# An antibody Fv against ATP synthase subunit F, change by change

The target, ATP synthase subunit F from Candidatus Bathyarchaeota: MIGYVIGDGDMVTGFRLVGVDGVEVASVDEAKQALDKALALSDVGIIVISQAYSTDPAIRDQIDKVRQERITPLIVELPGSRGQSKYIPISSTISKILGIKI

The starting antibody Fv: VH: EVQLVESGGDLVKPGGSLKLSCAASGFTFSSYTMSWVRQTPDKRLEWVATINDDGDDTYYPDTVKGRFTISRDNAKNTLYLQMSSLKSEDTAMYYCTRSIIKSFFYLNAMAYWGQGTSVTVSS VL: NIMMTQSPSSLAVSAGEKVTMNCKSSQSPYIPFIGRYSLAWYQQKPGQSPKLLIYWASRRHSGVPDRFTGSGSGTDFTLTISSVQTEDLAVYYCHQVDEDLIPTFGGGTKLEIK

Here is the predicted structure of the unmutated complex.
């Protein structure tokens, strides 16, 4: 199983440093397309998506549907890199839960 | 078919040491988080240790931290528990367990359990 | 530390009856960023090791009969057996994993069949 990140450039770069690939998106439409593509991949076990996009009603509905219907992928909603300066960053607790080595 | 077979349980005196093994088959061992869980004589279940897929992250409760070491040999499909400074409260059936899904996620339930190996710590 | 309290500690029923047993955690095992409860139920038949029945509070593990249903939210969770079979004689444990990756088990509910 592999991970896949959908977020801003800093988020994608940060996860690549720990071996999790992803795609930088800049709009809700790009995030929707990235999510659809990731859900179609058979080898993706975890999808990390920025909360900047997961709050969109259409993306929210799709996430909720996946969680109801499938064991995998596990969908993880995290603050983007902007949350690190004012709010909880990707903490050691979150990285442990996700199995990400920092 | 997933199989986990524990061995190495014995009667030991307080302060002694013991190494448990768990032979794994029927799945790609190196892809999964593994844990040890023990069942005390009063039938309570207690988590003992967890190790990630490549063996570089390990986790323990305070009750065994510093005394127990979980390790794995992915070339031999074997999980280990090295126990030292054993106490009477370490008396239990020790189970080897595997997570439901692959290694990216430690919040897995324990989907597969071995038959257990018995450890008795008694003077 | 998280406390898991199961009730009742034991019960005895006749085959075909509905059984409900409860598990209460001292803190919610909900993990907001994954949208799931990290709560599971295990069955341990006499002389056997535990077997996973339910994970994420309500999802049946592969091969578990549909008479087993997990439900609940917040801190209160329920395992229901809709029509108990004689082979369901076991101790049932609930289990949670918190954000610090510390698993905690409940004390168990012993189910006996008359």
């Amino acid at each position: 199983m592999i991970g896949y990140v959908i977020g801003d450039g800093d988020m994608v770069t940060g996860f690549r440093l720990v071996g999790v690939d992803g795609v930088e998106v800049a709009s809700v439409d790009e995030a929707k397309q990235a999510l659809d593509k990731a859900l179609a991949l058979s080898d993706v076990g975890i999808i990390v998506i920025s909360q900047a996009y997961s709050t969109d009603p259409a993306i929210r509905d799709q996430i909720d549907k996946v969680r109801q219907e499938r064991i995998t992928p596990l969908i993880v909603e995290l603050p983007g890199s902007r949350g690190q300066s004012k709010y909880i960053p990707i903490s050691s607790t979150i990285s442990k839960i996700l199995g990400i080595k920092i | 078919e997933v199989q986990l077979v524990e061995s190495g349980g014995d009667l030991v005196k307080p302060g002694g040491s013991l190494k448990l093994s768990c032979a794994a088959s029927g799945f790609t061992f190196s892809s999964y988080t593994m844990s040890w869980v023990r069942q005390t004589p009063d039938k309570r279940l207690e988590w003992v240790a967890t190790i990630n897929d490549d063996g570089d992250d390990t986790y323990y409760p305070d009750t065994v931290k510093g005394r127990f070491t979980i390790s794995r040999d992915n070339a031999k499909n074997t999980l280990y528990l090295q126990m030292s400074s054993l106490k009477s409260e370490d008396t239990a059936m020790y189970y080897c367990t595997r997570s439901i899904i692959k290694s990216f996620f430690y919040l897995n339930a324990m989907a597969y359990w071995g038959q257990g190996t018995s450890v008795t710590v008694s003077s | 530390n998280i406390m898991m309290t199961q009730s009742p500690s034991s019960l005895a029923v006749s085959a075909g009856e509905k059984v409900t047993m409860n598990c209460k955690s001292s803190q919610s095992p909900y993990i907001p960023f994954i949208g799931r409860y990290s709560l599971a139920w295990y069955q341990q038949k006499p002389g056997q090791s535990p077997k996973l029945l339910i994970y994420w509070a309500s999802r049946r593990h592969s091969g578990v009969p549909d008479r087993f249903t997990g439900s609940g939210s917040g801190t209160d969770f329920t395992l229901t057996i809709s029509s108990v079979q004689t082979e369901d004689l076991a101790v049932y444990y609930c289990h949670q994993v918190d954000e610090d990756l510390i698993p905690t088990f409940g004390g168990g509910t012993k189910l006996e069949i008359k």

The site on the target combines a helix and loop (R67 to P73), a hydrophobic strand (L74 to V76), and a second helix and tail (I94 to K101). Numbering runs sequentially along each chain rather than following an antibody scheme. All structures and binding effects here are computed, not measured.

## 1. Light Y55->V

Light Y55 is a framework residue resting against target I71. Once the Y55->V variant is adopted, the binder is predicted to bind more tightly, so it becomes the current lead. Valine still touches I71, and light W56 gains a hydrogen bond to the I71 backbone. The smaller side chain may let its neighbours settle closer.

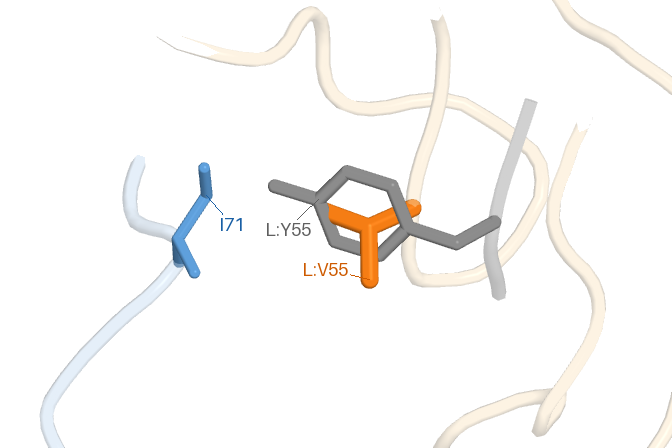
Light Y55->V beside target I71, with the old side chain gray, the new one orange and target residues blue. These views use one predicted model apiece and draw its polar contacts as dashes; the description keeps to bonds found in a majority of the models.

## 2. Light F33->L

Light F33, in CDR-L1, lies against target V76, I94, I97 and L98 and shares a backbone hydrogen bond with E77. Here is the call for F33->L: predicted binding is up, and the change is kept. Leucine holds the same hydrophobic partners but loses the hydrogen bond. It may fit this aliphatic patch more comfortably, though the contacts alone do not explain the gain.

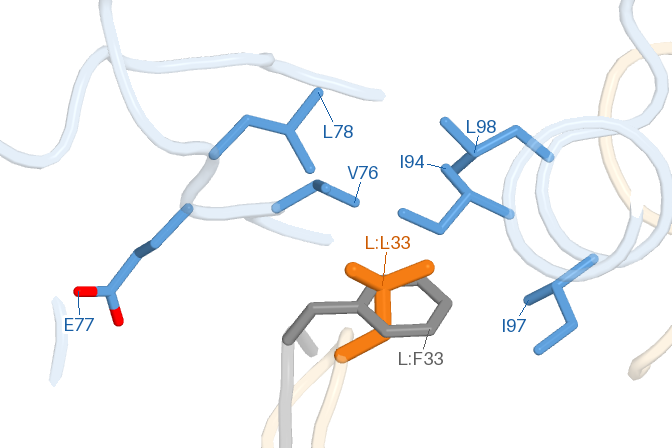
Light F33->L among target V76, E77, L78, I94, I97 and L98.

## 3. Heavy L107->Q

Heavy L107, in CDR-H3, touches target I97. If L107->Q is made, binding is likely to be poorer, so leucine stays. Glutamine finds no lasting contact, probably because a polar amide is a poor partner for isoleucine.

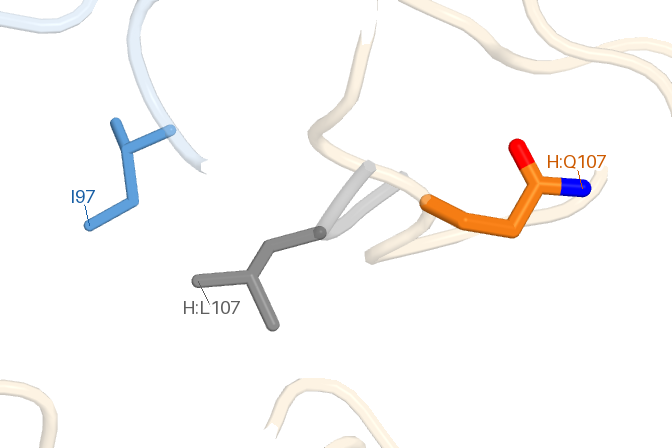
Heavy L107->Q near target I97.

## 4. Heavy D54->G/D56->E

Both CDR-H2 aspartates form salt bridges with target K101. With D54->G/D56->E, the binder is expected to bind as before, and the current lead stands. Glycine loses contact and glutamate only grazes K101. These bridges may contribute little, as is common for charges exposed to water.

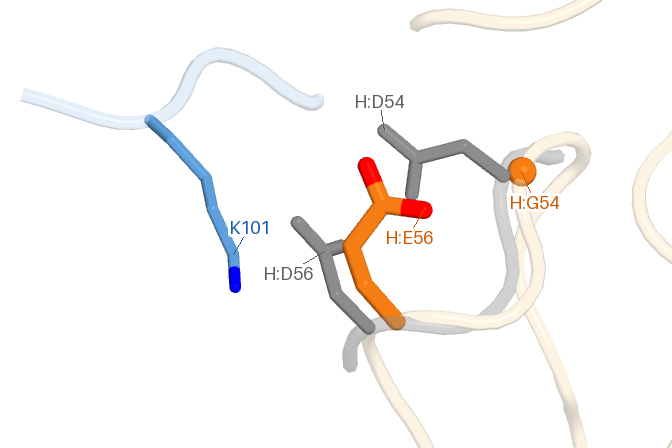
Heavy D54->G/D56->E near target K101.

## 5. Heavy I100->R

Heavy I100, in CDR-H3, sits against target I71. The call for I100->R is that predicted binding falls sharply, and the change is dropped. The variant cannot be placed reliably on the target. Arginine may be too long here, or its charge may be unwelcome near target R67 and R70.

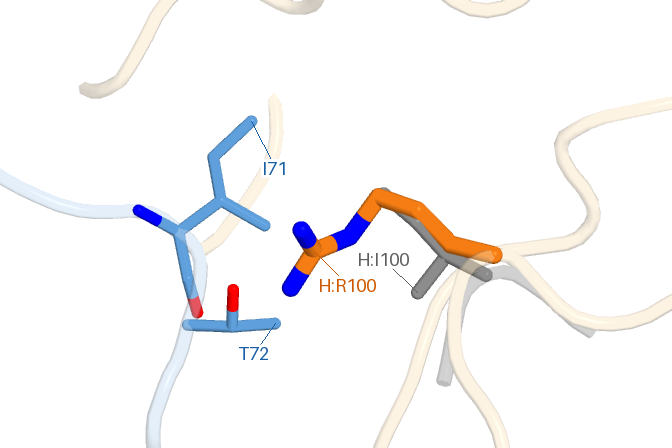
Heavy I100->R near target I71 and T72, with the variant laid onto the earlier design's pose.

## 6. Light R59->Q

Light R59, in CDR-L2, hydrogen-bonds to the backbone of target Q68 and touches E69. If R59->Q is made, binding is likely to be better, and this variant becomes the current lead. Glutamine bonds to the backbone of R67, Q68 and I71 and rests against R70 and I71. A neutral amide plausibly suits the exposed backbone at this helix end, without adding positive charge beside the target's arginines.

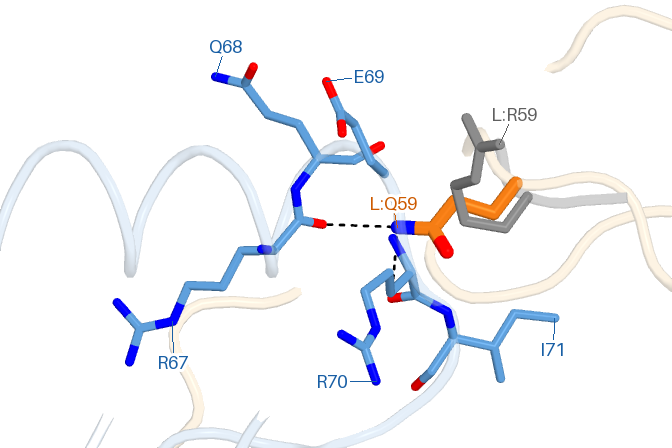
Light R59->Q beside target R67, Q68, E69, R70 and I71.

## 7. Heavy F105->I/Y106->K

In CDR-H3, heavy F105 covers target L74 and I97, while heavy Y106 touches G99. Once F105->I/Y106->K is adopted, modelled binding is tighter, so both changes are carried forward.

The loop's contacts shift. Heavy I105 pairs backbone to backbone with target G99, and heavy K106 does so with L98 while also bonding to the K96 backbone. Heavy F104 gives up its bond to G99 and picks up L74. Lysine may help by capping the helix end, but this variant cannot divide the credit between the changes.

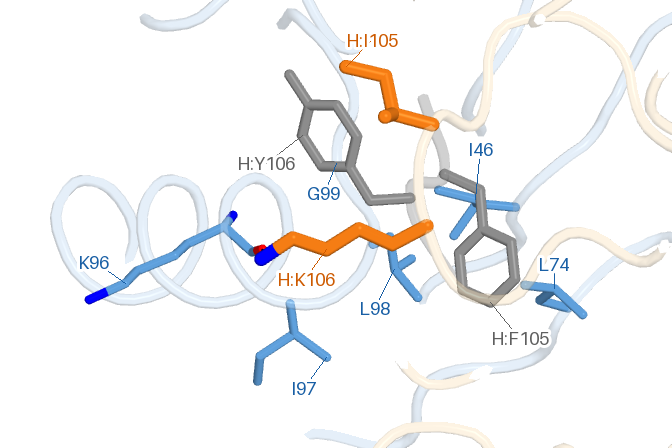
Heavy F105->I/Y106->K with target I46, L74, K96, I97, L98 and G99.

## 8. Heavy D54->K

Heavy D54 pairs with target K101. For D54->K, the prediction is that binding drops steeply, so aspartate stays. The new lysine makes no lasting contact, and heavy D56 loses its bridge too. Since variant 4 loses both bridges harmlessly, repulsion from K101 is the likelier cause.

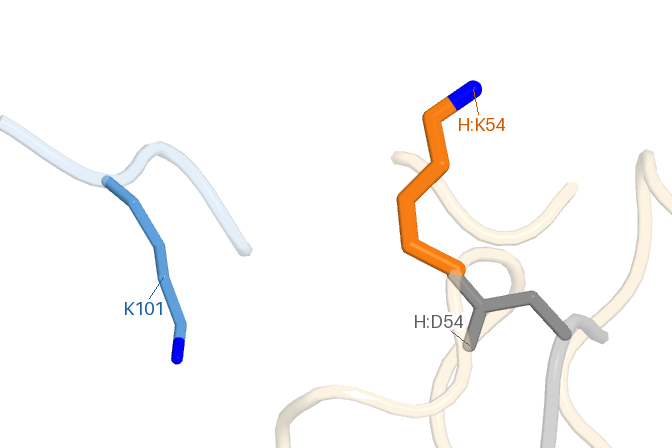
Heavy D54->K near target K101.

## 9. Heavy I105->F/light R36->T

Heavy I105 bonds to the backbone of target G99. Light R36, in CDR-L1, bonds to the backbone of target R67, R70 and P73 and lies against R67 and L74. If I105->F/R36->T is made, binding is likely to be much poorer, and neither change is kept.

Threonine loses contact with the target. Phenylalanine reaches I46, L74 and I97 but lacks the G99 bond, and heavy K106 loses its bond to K96. Either change could account for the decline.

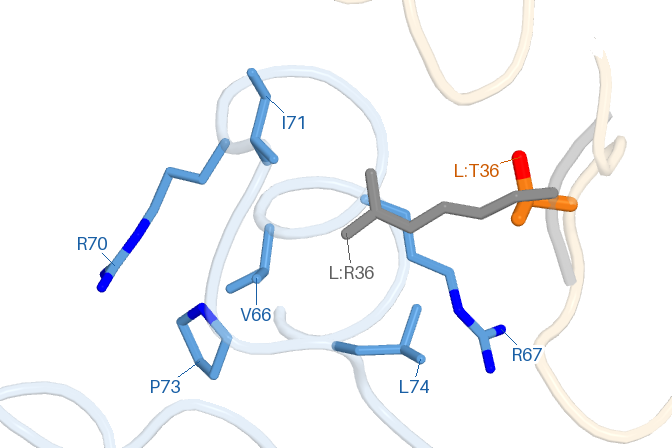
Light R36->T near target V66, R67, R70, I71, P73 and L74.

## 10. Heavy L107->P/light R36->D

Heavy L107 now only brushes target I97 and L98, while light R36 holds the backbone around R70. With L107->P/R36->D, the binder is predicted to bind far more loosely, and the pair is set aside. No dependable binding pose emerges. Aspartate cannot donate arginine's hydrogen bonds and proline may distort CDR-H3, but their effects cannot be separated.

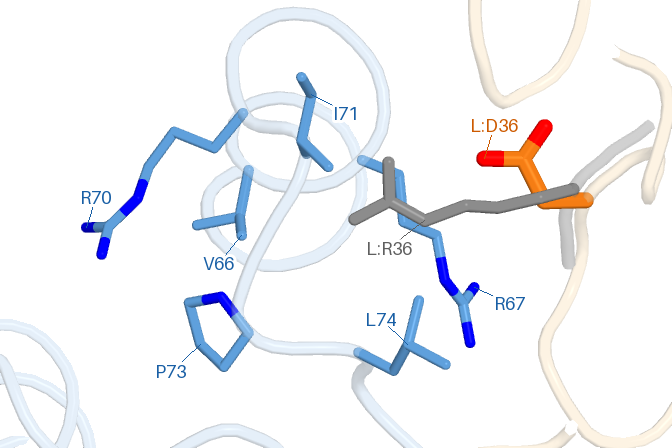
Light R36->D near target V66, R67, R70, I71, P73 and L74.

## 11. Heavy D54->N

Heavy D54, the partner of target K101, is replaced by its neutral counterpart. Here is the call for D54->N: computed binding is flat, and the current lead stays. The salt bridge disappears, which again suggests that it is dispensable.

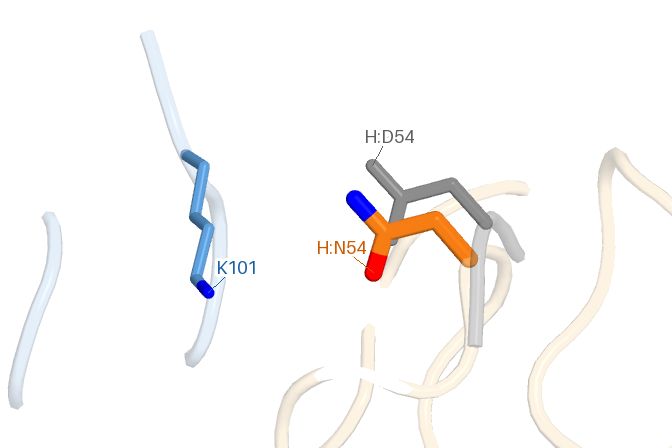
Heavy D54->N near target K101.

## 12. Heavy I100->E

Heavy I100 makes a hydrophobic contact with target I71. If I100->E is made, binding is likely to be comparable, so isoleucine is retained. Glutamate still rests on I71, although light Q59 loses its bond to that residue's backbone. Charge as such seems tolerable here, which points to arginine's length or positive sign as the trouble in variant 5.

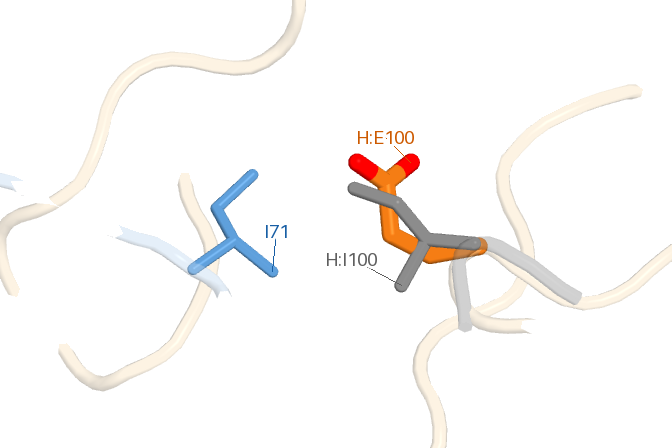
Heavy I100->E beside target I71.

## 13. Heavy D56->N

Heavy D56 supplies the other salt bridge to target K101. Once D56->N is made, the binder is expected to bind as before, and the current lead is unchanged. Asparagine keeps no regular contact, so this bridge also appears optional.

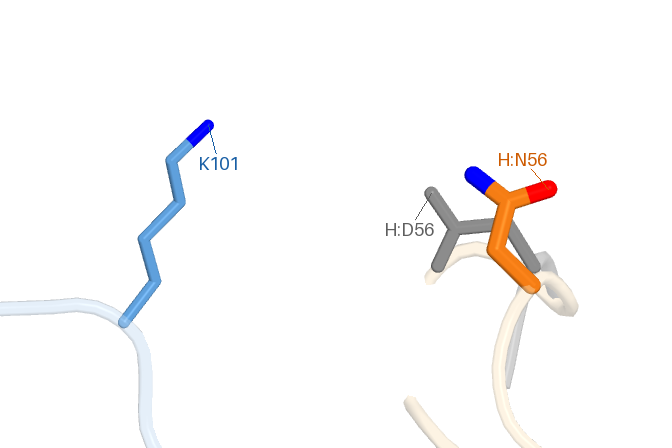
Heavy D56->N near target K101.

## 14. Light W56->M

Light W56, in CDR-L2, covers target I71 and L74 and hydrogen-bonds to the I71 backbone. The call for W56->M is that predicted binding is down, so tryptophan stays. Methionine touches I71 but loses both L74 and the hydrogen bond. A flexible thioether probably cannot replace a broad ring that carries a hydrogen-bond donor.

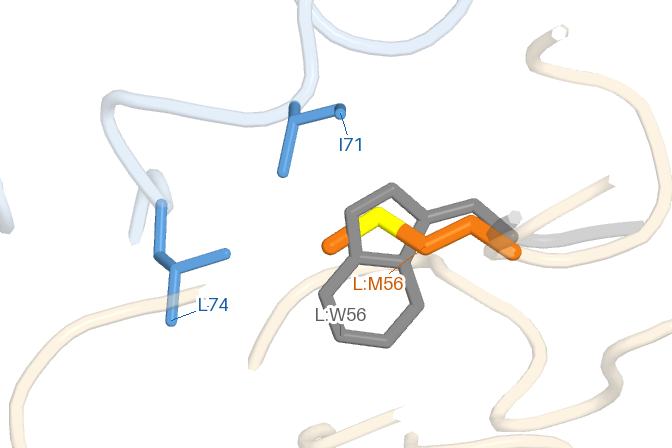
Light W56->M near target I71 and L74.

## 15. Heavy K106->F

Heavy K106 bonds to the backbone of target K96 and L98 and lies along L98 and G99. If K106->F is made, binding is likely to be far poorer, so lysine is kept. Phenylalanine touches only I97, the hydrogen bonds vanish, and nearby CDR-H3 residues lose contacts. With heavy I105 in place, lysine seems to anchor the loop in a way a nonpolar ring cannot.

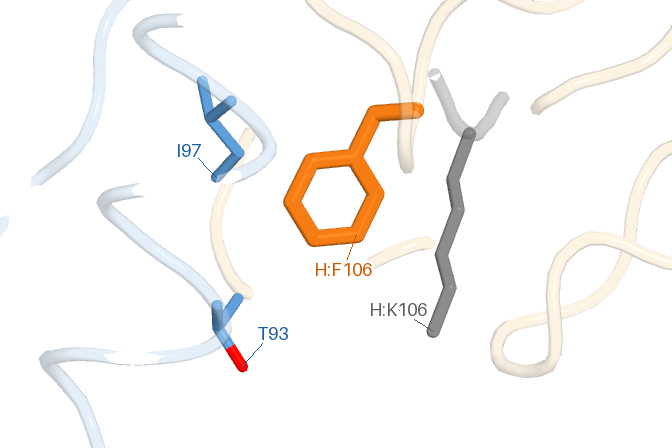
Heavy K106->F near target T93 and I97, with the old binder laid onto the new pose.

## 16. Light W56->Y

Light W56, which touches target I71 and L74 and bonds to the I71 backbone, is exchanged for another aromatic residue. With W56->Y, modelled binding is looser, and the change is not adopted. Tyrosine keeps both hydrophobic contacts but lacks the hydrogen bond. Methionine lacks it too, suggesting that tryptophan's ring NH matters.

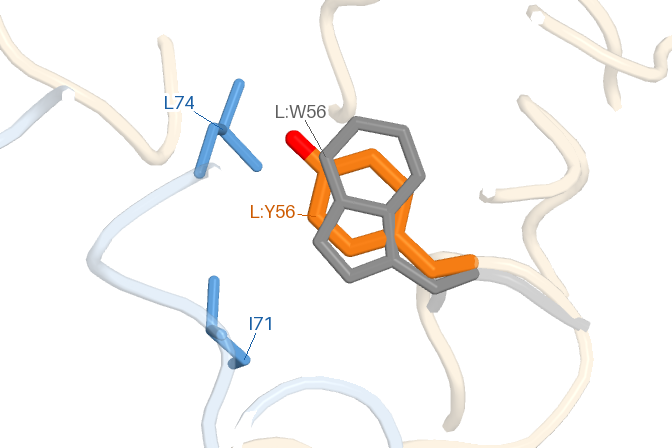
Light W56->Y beside target I71 and L74.

## 17. Heavy D54->E

Heavy D54, bridged to target K101, is lengthened by one carbon. Here is the call for D54->E: predicted binding is level, and the current lead stands. Glutamate preserves the bridge, and the extra reach brings no apparent benefit.

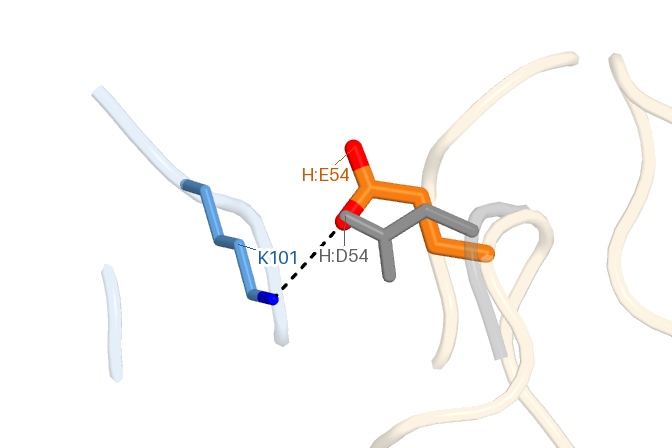
Heavy D54->E beside target K101.

## The resulting design

The best design overall is variant 7, carrying light F33->L/Y55->V/R59->Q and heavy F105->I/Y106->K. It is predicted to bind far better than the start, with a confidently modelled interface.

Its sequence: VH: EVQLVESGGDLVKPGGSLKLSCAASGFTFSSYTMSWVRQTPDKRLEWVATINDDGDDTYYPDTVKGRFTISRDNAKNTLYLQMSSLKSEDTAMYYCTRSIIKSFIKLNAMAYWGQGTSVTVSS VL: NIMMTQSPSSLAVSAGEKVTMNCKSSQSPYIPLIGRYSLAWYQQKPGQSPKLLIVWASQRHSGVPDRFTGSGSGTDFTLTISSVQTEDLAVYYCHQVDEDLIPTFGGGTKLEIK

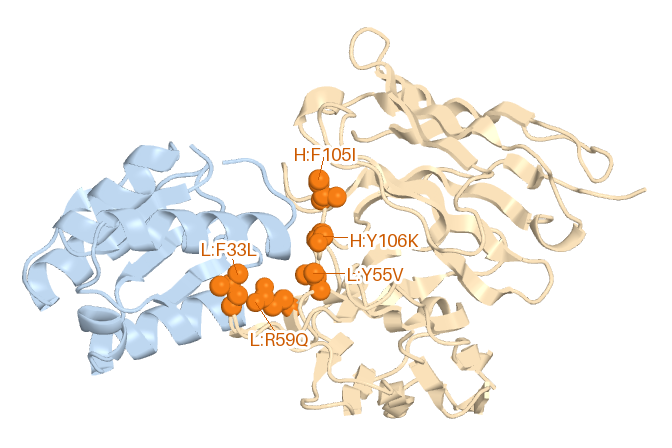
The whole final complex, with the target pale blue, the binder pale orange and side chains that differ from the start as orange spheres.

## What this target wants

The predictions favor hydrophobic cover on target I71, L74 and the V76/I94/I97/L98 patch, combined with hydrogen bonds to exposed backbone. On the light chain, that means leucine at 33, compact valine at 55, tryptophan at 56 and neutral glutamine at 59. Light R36 looks worth keeping for its backbone bonds, though it is never changed alone.

On the heavy chain, the predictions favor I105 with K106 against the backbone of target K96 to G99, and leucine over glutamine at 107. The salt bridges to target K101 appear optional, with acidic or neutral residues tolerated at heavy 54 and 56. The predictions argue against lysine at heavy 54, arginine at heavy 100, phenylalanine at heavy 106, and replacements for light W56 that give up its hydrogen bond.